# Mutating a nanobody against a Veillonella phage replisome organiser

The target is the phage replisome organiser N-terminal domain-containing protein from Veillonella.

Target sequence: MSVLCEDDVIREQAVEKCNQLTQAGEKCNFTIIHNQMRKAKGLPPIYDDNVIDDTKEKELTKDDKQAYFWWKFKHDFFDDIGIKRLSKLTNGDTLILLYVKLINLSLKRNGYICYEGTGIDLIEELSLHLDRDIEECRELIEKSEKYNLVTLTDNNETIYINSFNTYTGVDDAKTRMRNSRERNKQQKAF

Starting nanobody, numbered sequentially along its chain: QVQLQESGGGLVQAGGSLRLSCTTSGRTLSIYPLSWFRQAPGEEREFVGAIISSGGNTYYADSVKGRFTISRDNAKNTFYLQMNSLKTEDTAVYYCAASLSSKSLYEASGDAYWGQGTQVTVSS

Structure prediction before any mutation:
């Protein structure tokens, strides 16, 4: 299970280059670097690099490692008002299933799903990842954003799962750490 | 489902400018790749320009590069074509399209939502 497509290898190399630049205190534009490396391998660029806006710095940490392999499907998942709003749509059960798949996809980048530049837009790439019709994915994202389940940022290059910390238990861990620090302060004040 | 509506066409002198608008109600245009096409009498519909939904990059036919500019205003849910330095050969019906595939971004035969079109006439 270790066969990588040539583009997956190129993408990983572009991530490593962006990591090196960030470590050196330099700005990194992932899309420009990715297209440069594709060109060096004899692959067509995804977009003409003369029209790529290089003034935007992309967040490197979204691509560098998977943070989670699972999430908590809590008993109150369906009590979320955004989920309830999805459920009232004609295709609501399908959209909720697809939203659960979005949560799964976001695990590898700490709640983020990023445009990789391999399709015409992020939503087309999602249709491939989810094995779904592109219009279902456009409706999923449109409704999920409307109902505050996800946030689109970086000029629609990034999706964030708004409740990610709840699903993965990060909020619970922060609460336990805060409570532990408060107990330690009381002991030290002794 | 998505019903696009173009506006802003009209009669203009060569060398003049027009701004075309494309909008819809009830749907969010910013999540679609968007294209402008045009069709002169007796010709096939031809690509003018596109903006992709992620990153906001724009692409233009060679015949309009440097003269036409595509933009959008997400707050108004509106997609624009600014046409400067107009020539008589720019006379056509202009259509906006919301692409459903990579083919339809550049090709009129691709799967897309289309508007009704707006007439632009450039007089000498």
């Amino acid at each position: 299970m270790s066969v990588l497509c040539e583009d997956d290898v190129i993408r990983e190399q572009a991530v490593e280059k962006c990591n090196q630049l960030t470590q050196a205190g330099e700005k990194c534009n992932f899309t420009i670097i990715h297209n440069q490396m594709r060109k060096a391998k004899g692959l067509p660029p995804i977009y003409d690099d003369n029209v790529i806006d290089d003034t935007k710095e992309k967040e490197l940490t979204k691509d560098d490692k998977q943070a989670y392999f699972w999430w908590k499907f809590k008993h109150d998942f369906f009590d979320d008002i955004g989920i309830k709003r999805l459920s009232k749509l004609t295709n609501g059960d399908t959209l909720i299933l697809l939203y659960v798949k979005l949560i799964n996809l976001s695990l590898k980048r700490n709640g983020y799903i990023c445009y990789e530049g391999t399709g015409i837009d992020l939503i087309e790439e999602l249709s491939l990842h989810l094995d779904r019709d592109i219009e279902e994915c456009r409706e999923l994202i449109e409704k999920s954003e409307k109902y505050n389940l996800v946030t689109l940022t970086d000029n629609n290059e990034t999706i964030y799962i708004n409740s990610f910390n709840t699903y993965t238990g990060v909020d619970d861990a922060k609460t336990r750490m805060r409570n532990s620090r408060e107990r330690n302060k009381q002991q030290k004040a002794f | 489902q998505v019903q696009l509506q173009e506006s802003g066409g009209g009669l203009v002198q060569a060398g003049g400018s027009l701004r075309l608008s494309c909008t819809t109600s009830g749907r969010t245009l910013s999540i679609y790749p968007l294209s402008w096409f045009r069709q002169a009498p007796g010709e096939e519909r031809e690509f003018v320009g596109a903006i992709i939904s992620s990153g906001g990059n724009t692409y233009y036919a060679d015949s309009v590069k440097g003269r036409f500019t595509i933009s959008r205003d997400n707050a108004k849910n509106t997609f624009y074509l600014q046409m400067n330095s107009l020539k008589t050969e720019d006379t056509a019906v202009y259509y906006c399209a919301a692409s459903l595939s990579s083919k339809s971004l550049y090709e009129a035969s691709g799967d897309a939502y289309w508007g009704q079109g707006t007439q632009v006439t450039v007089s000498s």

All structures and binding effects described here come from computation rather than measurement.

## 1. What do I31L, L100I and K103R do to the nanobody?

Predicted affinity rises, and this mutant becomes the parent for the next mutations. In CDR1, Leu31 keeps the packing and backbone hydrogen bond that Ile31 makes with target Arg138, and also reaches target Ile123, Ile141 and Glu142. In CDR3, Ile100 only grazes target Glu135, against which Leu100 rests, and neither residue at 103 makes a lasting contact. Binder Pro33 and Ser54 lose some packing. Leucine's fuller fit against a partly hydrophobic patch may explain the gain, but no mutation is tested alone.

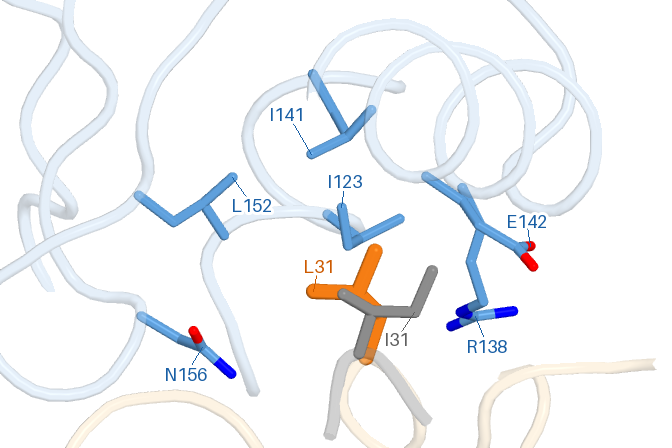
I31L is shown near target Ile123, Arg138, Ile141 and Glu142, with the old side chain gray, the new one orange and target residues blue. The close-ups each come from a single predicted structure, whose polar contacts are dashed; the description keeps to bonds found in a majority of the models.

## 2. How does the parent respond to R27H, G55S and L105Y?

Predicted binding is greatly reduced, and the mutant cannot be placed reliably on the target. In the parent, Arg27 forms salt bridges with target Glu135 and Glu142, Gly55 shares a backbone hydrogen bond with target Asn155, and Leu105 lies against target Ile120. A shorter, mostly neutral histidine would probably weaken those salt bridges, though either other mutation could also be responsible. The parent is kept.

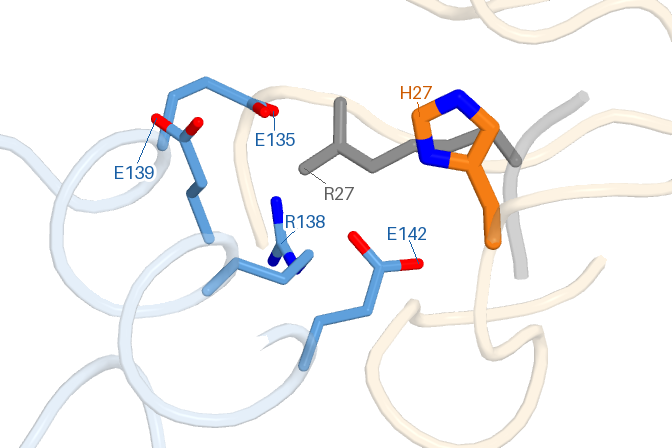
R27H is shown with target Glu135, Arg138, Glu139 and Glu142.

## 3. What happens with Y32D?

Predicted affinity falls steeply, so the mutation is dropped. The parent's Tyr32, in CDR1, hydrogen-bonds to target Glu135 and rests against both that residue and target Arg138. The mutant has no dependable bound structure. Aspartate removes the aromatic ring and would bring a negative charge near the glutamate, plausibly replacing an attraction with a repulsion.

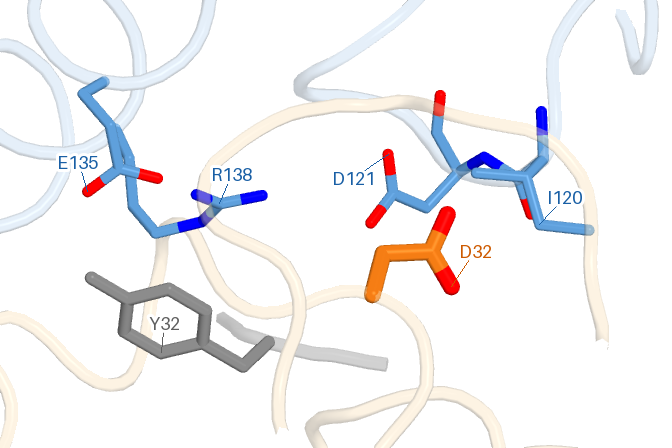
Y32D is laid onto the parent's pose beside target Glu135 and Arg138.

## 4. Does L105M change predicted binding?

Yes, predicted binding is reduced, and the parent keeps its leucine. Both side chains at this CDR3 position lie against target Ile120. Elsewhere, binder Ser54 gains contact with target Glu157, while binder Thr28 loses its backbone hydrogen bond to target Glu142. That lost bond may matter, but the contacts at 105 itself do not explain the result.

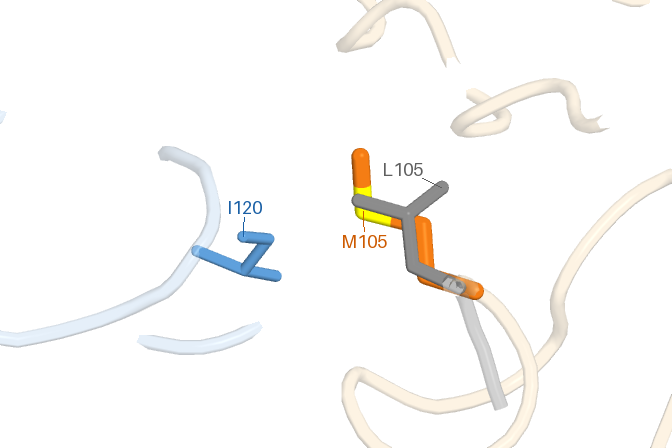
L105M is shown beside target Ile120.

## 5. What is the combined effect of R27D, L31F and Y59N?

There is a large fall in predicted affinity, with no convincing model of the complex, and none of the mutations is retained. Asp27 would put a negative charge where the parent's arginine pairs with target Glu135 and Glu142. Phe31 would need more room than leucine beside target Ile123 and Ile141. Binder Tyr59, in CDR2, has no stable target contact to lose. Charge repulsion is a reasonable suspect, although the effects cannot be separated.

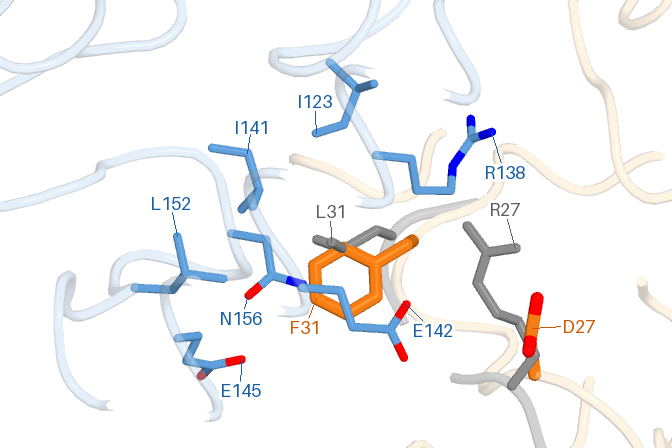
L31F and R27D are shown with target Ile123, Arg138, Ile141 and Glu142.

## 6. How does G55N fare?

Predicted binding is sharply reduced, and glycine stays. In the parent's CDR2, the backbone of Gly55 hydrogen-bonds to the backbone of target Asn155, whereas the mutant's position on the target is uncertain. Glycine allows close approaches and backbone angles that are difficult for other residues, and this loop may depend on that freedom.

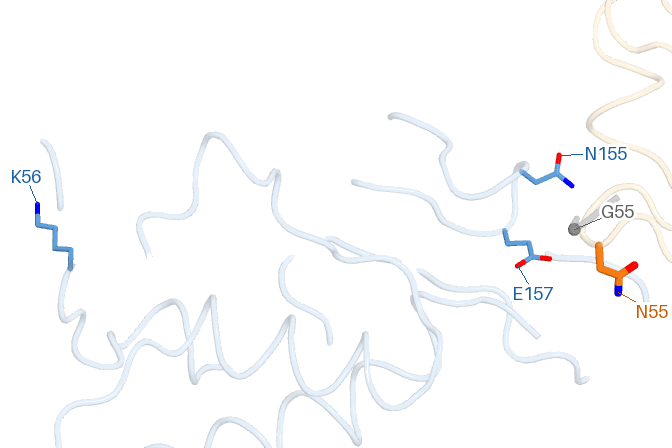
G55N is shown near target Lys56, Asn155 and Glu157.

## 7. What difference does Y106W make?

Predicted binding is essentially unchanged, so the parent stands. Neither tyrosine nor tryptophan at this CDR3 position touches the target consistently, which probably explains why a larger aromatic side chain matters so little.

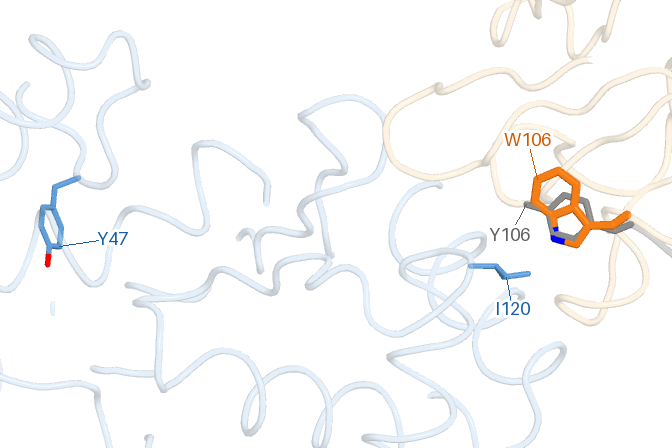
Y106W is shown with target Tyr47 and Ile120.

## 8. What follows from Y59V, L105W and Y113P?

Predicted affinity falls far below the parent's, and the mutant, which lacks a reliable bound arrangement, is set aside. The replaced residues contribute little direct contact: Tyr59 has none that persists, Leu105 meets target Ile120, and Tyr113 only brushes target Glu135. Tryptophan might crowd the interface, or proline might distort the CDR3 backbone, but the contacts do not identify a cause.

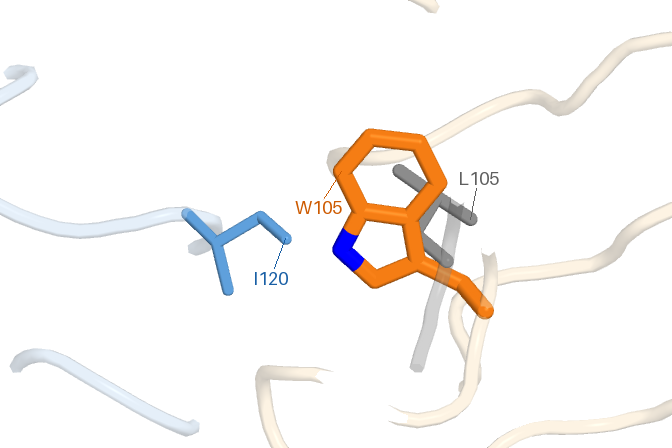
L105W is shown next to target Ile120.

## 9. How does L31Y compare with the parent?

Predicted binding is reduced, and Leu31 remains. Tyr31 preserves the contacts with target Arg138, Ile141 and Glu142, reaches target Leu152 and adds a hydrogen bond to target Glu145. However, it gives up target Ile123, and binder Thr28 loses its backbone hydrogen bond to target Glu142. The larger ring may shift CDR1 enough to outweigh its new interactions.

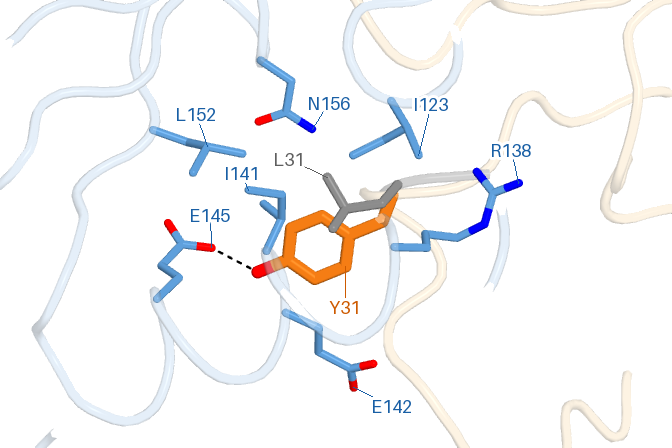
L31Y is shown among target Ile123, Arg138, Ile141, Glu142, Glu145 and Leu152.

## 10. What do S54L, N57M and Y113I do together?

They greatly reduce predicted binding and are discarded, with no trustworthy complex to inspect. In the parent's CDR2, Ser54 fits against target Tyr115 and Asp121 and hydrogen-bonds to the backbones of target Leu122 and Asn156. Binder Asn57 has no lasting contact, and Tyr113 only skims target Glu135. Replacing serine's hydroxyl with a bulkier hydrocarbon could well be costly, but this mutant does not isolate that change.

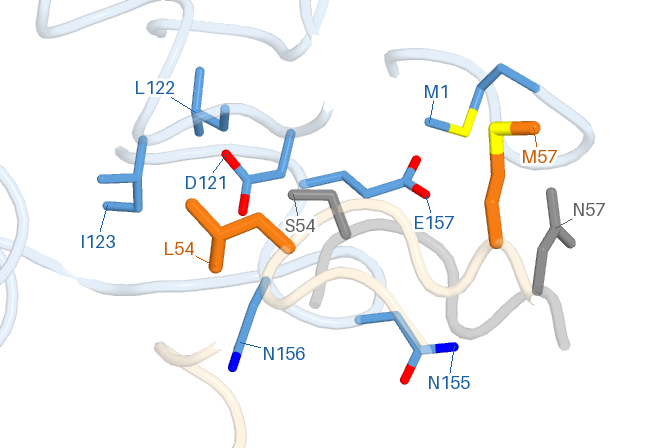
S54L and N57M are shown with target Asp121, Leu122, Asn156 and Glu157.

## 11. What does N57M do alone?

Predicted affinity falls, and the parent keeps asparagine. Neither side chain at this CDR2 position holds a contact with the target, yet the backbone hydrogen bond from binder Thr28 to target Glu142 disappears. The effect may be indirect, since local contacts offer no explanation. The fall is smaller than in the preceding mutant, suggesting that S54L, Y113I or both add to the loss there.

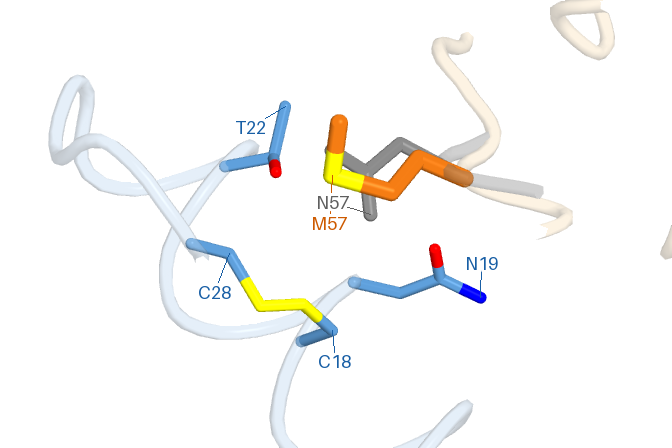
N57M is shown with the parent laid onto the mutant's pose, near target Cys18, Asn19, Thr22 and Cys28.

## 12. What happens with S54T?

Predicted binding is improved, making this mutant the new parent. Like serine, Thr54 hydrogen-bonds to the backbones of target Leu122 and Asn156 and sits against target Tyr115 and Asp121. It also packs against target Asn156 and Glu157. Threonine retains the hydroxyl and adds a methyl group, so it appears to fill spare room while preserving the polar interactions.

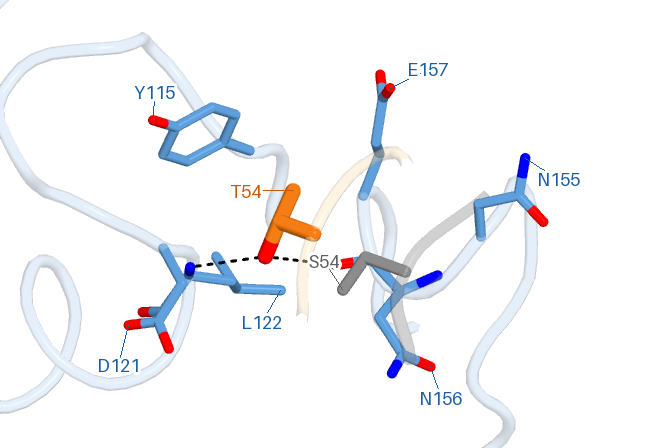
S54T is shown among target Tyr115, Asp121, Leu122, Asn156 and Glu157.

## 13. How does the parent respond to G55D?

Predicted affinity drops sharply, no credible bound structure emerges, and Gly55 is retained. Aspartate could disturb glycine's backbone hydrogen bond with target Asn155 or repel nearby target Glu157. Because neutral asparagine also causes a large fall, as does the combination containing serine, the loss of glycine's small size or flexibility is a likelier common cause than charge.

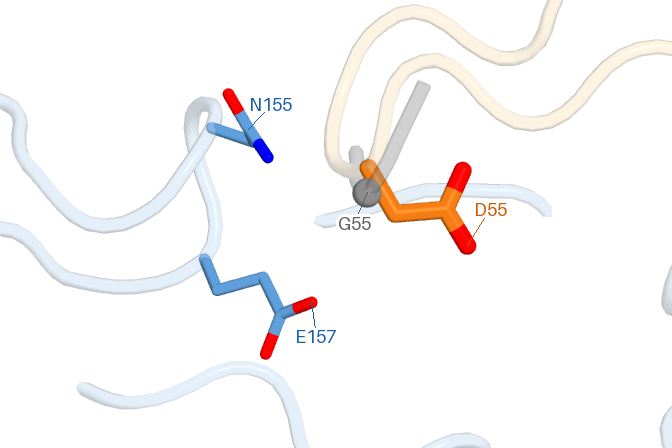
G55D is laid onto the parent's pose beside target Asn155 and Glu157.

## 14. Does I52M change predicted binding?

Predicted binding stays about the same, and the mutation is not carried forward. In CDR2, Ile52 lightly touches target Pro45 and Ile120, while Met52 settles more firmly against Ile120. Either hydrophobic side chain seems acceptable here, and the closer contact brings no clear benefit.

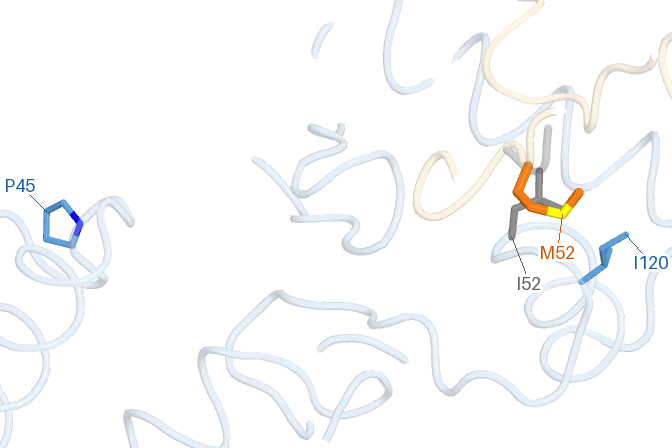
I52M is shown with target Pro45 and Ile120.

## 15. What does L105M do in the parent carrying Thr54?

This time predicted affinity rises, and the mutant takes over as parent. Leu105 lies against target Pro44 and Ile120, but Met105 has no persistent target contact. Meanwhile, binder Ile52 gains packing against target Ile120 and Asp121, and Thr54 loses its hydrogen bond to the backbone of target Asn156. The benefit may therefore come from the loops settling differently. Since the same mutation reduces predicted binding alongside Ser54, its effect seems to depend on the surrounding sequence.

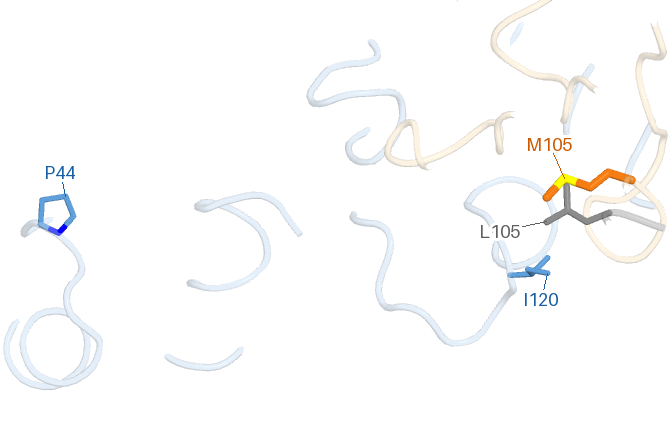
L105M is shown with target Pro44 and Ile120.

## 16. What is the combined effect of I52E, T54S and I100L?

Predicted binding is greatly reduced, so the parent stays. Glu52 loses isoleucine's packing against target Ile120 and Asp121. Ser54 gives up packing against target Leu122 and Glu157 but regains the bond to target Asn156, and Leu100 lacks Ile100's backbone hydrogen bond to target Arg138.

Elsewhere, binder Ser102 loses a hydrogen bond to target Asp121, and Arg103 loses its contact with target Ile120 and its salt bridge to target Glu124. New contacts from binder Arg27, Pro33 and Met105 do not compensate. Repulsion between Glu52 and target Asp121 is plausible, but the two reversions may share the responsibility.

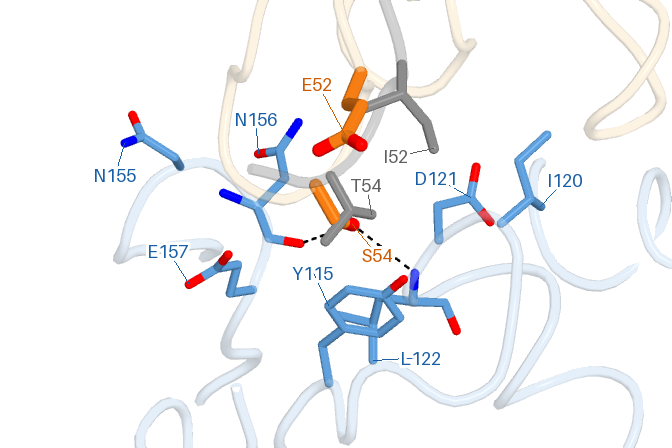
T54S and I52E are shown with target Tyr115, Ile120, Asp121, Leu122 and Glu157.

## 17. How does R103L fare?

Predicted affinity falls, and arginine is kept. In this parent, Arg103 of CDR3 lies along target Ile120 and Glu124 and forms a salt bridge with the glutamate. Leu103 merely grazes Ile120. Binder Ile52 also loses its packing, although Thr54 recovers its bond to target Asn156. Arginine's reach and positive charge probably suit this mixed hydrophobic and acidic surface better.

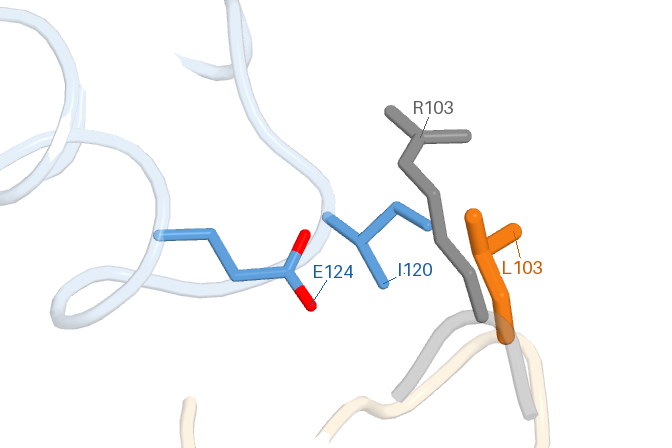
R103L is shown beside target Ile120 and Glu124.

## What does this target want from a binder?

The best design overall is mutant 15, which carries I31L, S54T, L100I, K103R and L105M. Its predicted binding is greatly improved over the starting nanobody's, and its interface is modelled with confidence.

Final sequence: QVQLQESGGGLVQAGGSLRLSCTTSGRTLSLYPLSWFRQAPGEEREFVGAIISTGGNTYYADSVKGRFTISRDNAKNTFYLQMNSLKTEDTAVYYCAASISSRSMYEASGDAYWGQGTQVTVSS

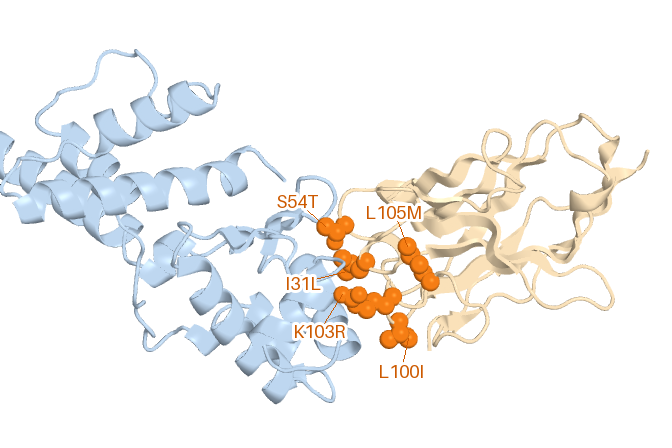
The final complex is shown with the target pale blue, the binder pale orange and the side chains that differ from the start as orange spheres.

In CDR1, the predictions favor side chains that complement the target helix bearing Glu135, Arg138, Ile141 and Glu142. Binder Arg27 supplies positive charge, Thr28 supplies hydrogen bonds, and Tyr32 combines a ring with a hydroxyl. At position 31, medium-sized, hydrophobic leucine is preferred to tyrosine.

In CDR2, they favor a hydrophobic residue at 52 against target Ile120, a small hydroxyl-bearing residue at 54, preferably threonine, and glycine at 55 beside the backbone of target Asn155. In CDR3, Ile100 and Ser102 contribute packing and hydrogen bonds, while a long, positive side chain at 103 pairs with target Glu124. Binder Met105 is favored only in the presence of Thr54.

The predictions argue against acidic replacements facing this largely acidic surface, any side chain at 55, and aromatic bulk at 31. They also favor keeping binder Asn57 over methionine, so a lack of direct contact does not make a position free to change.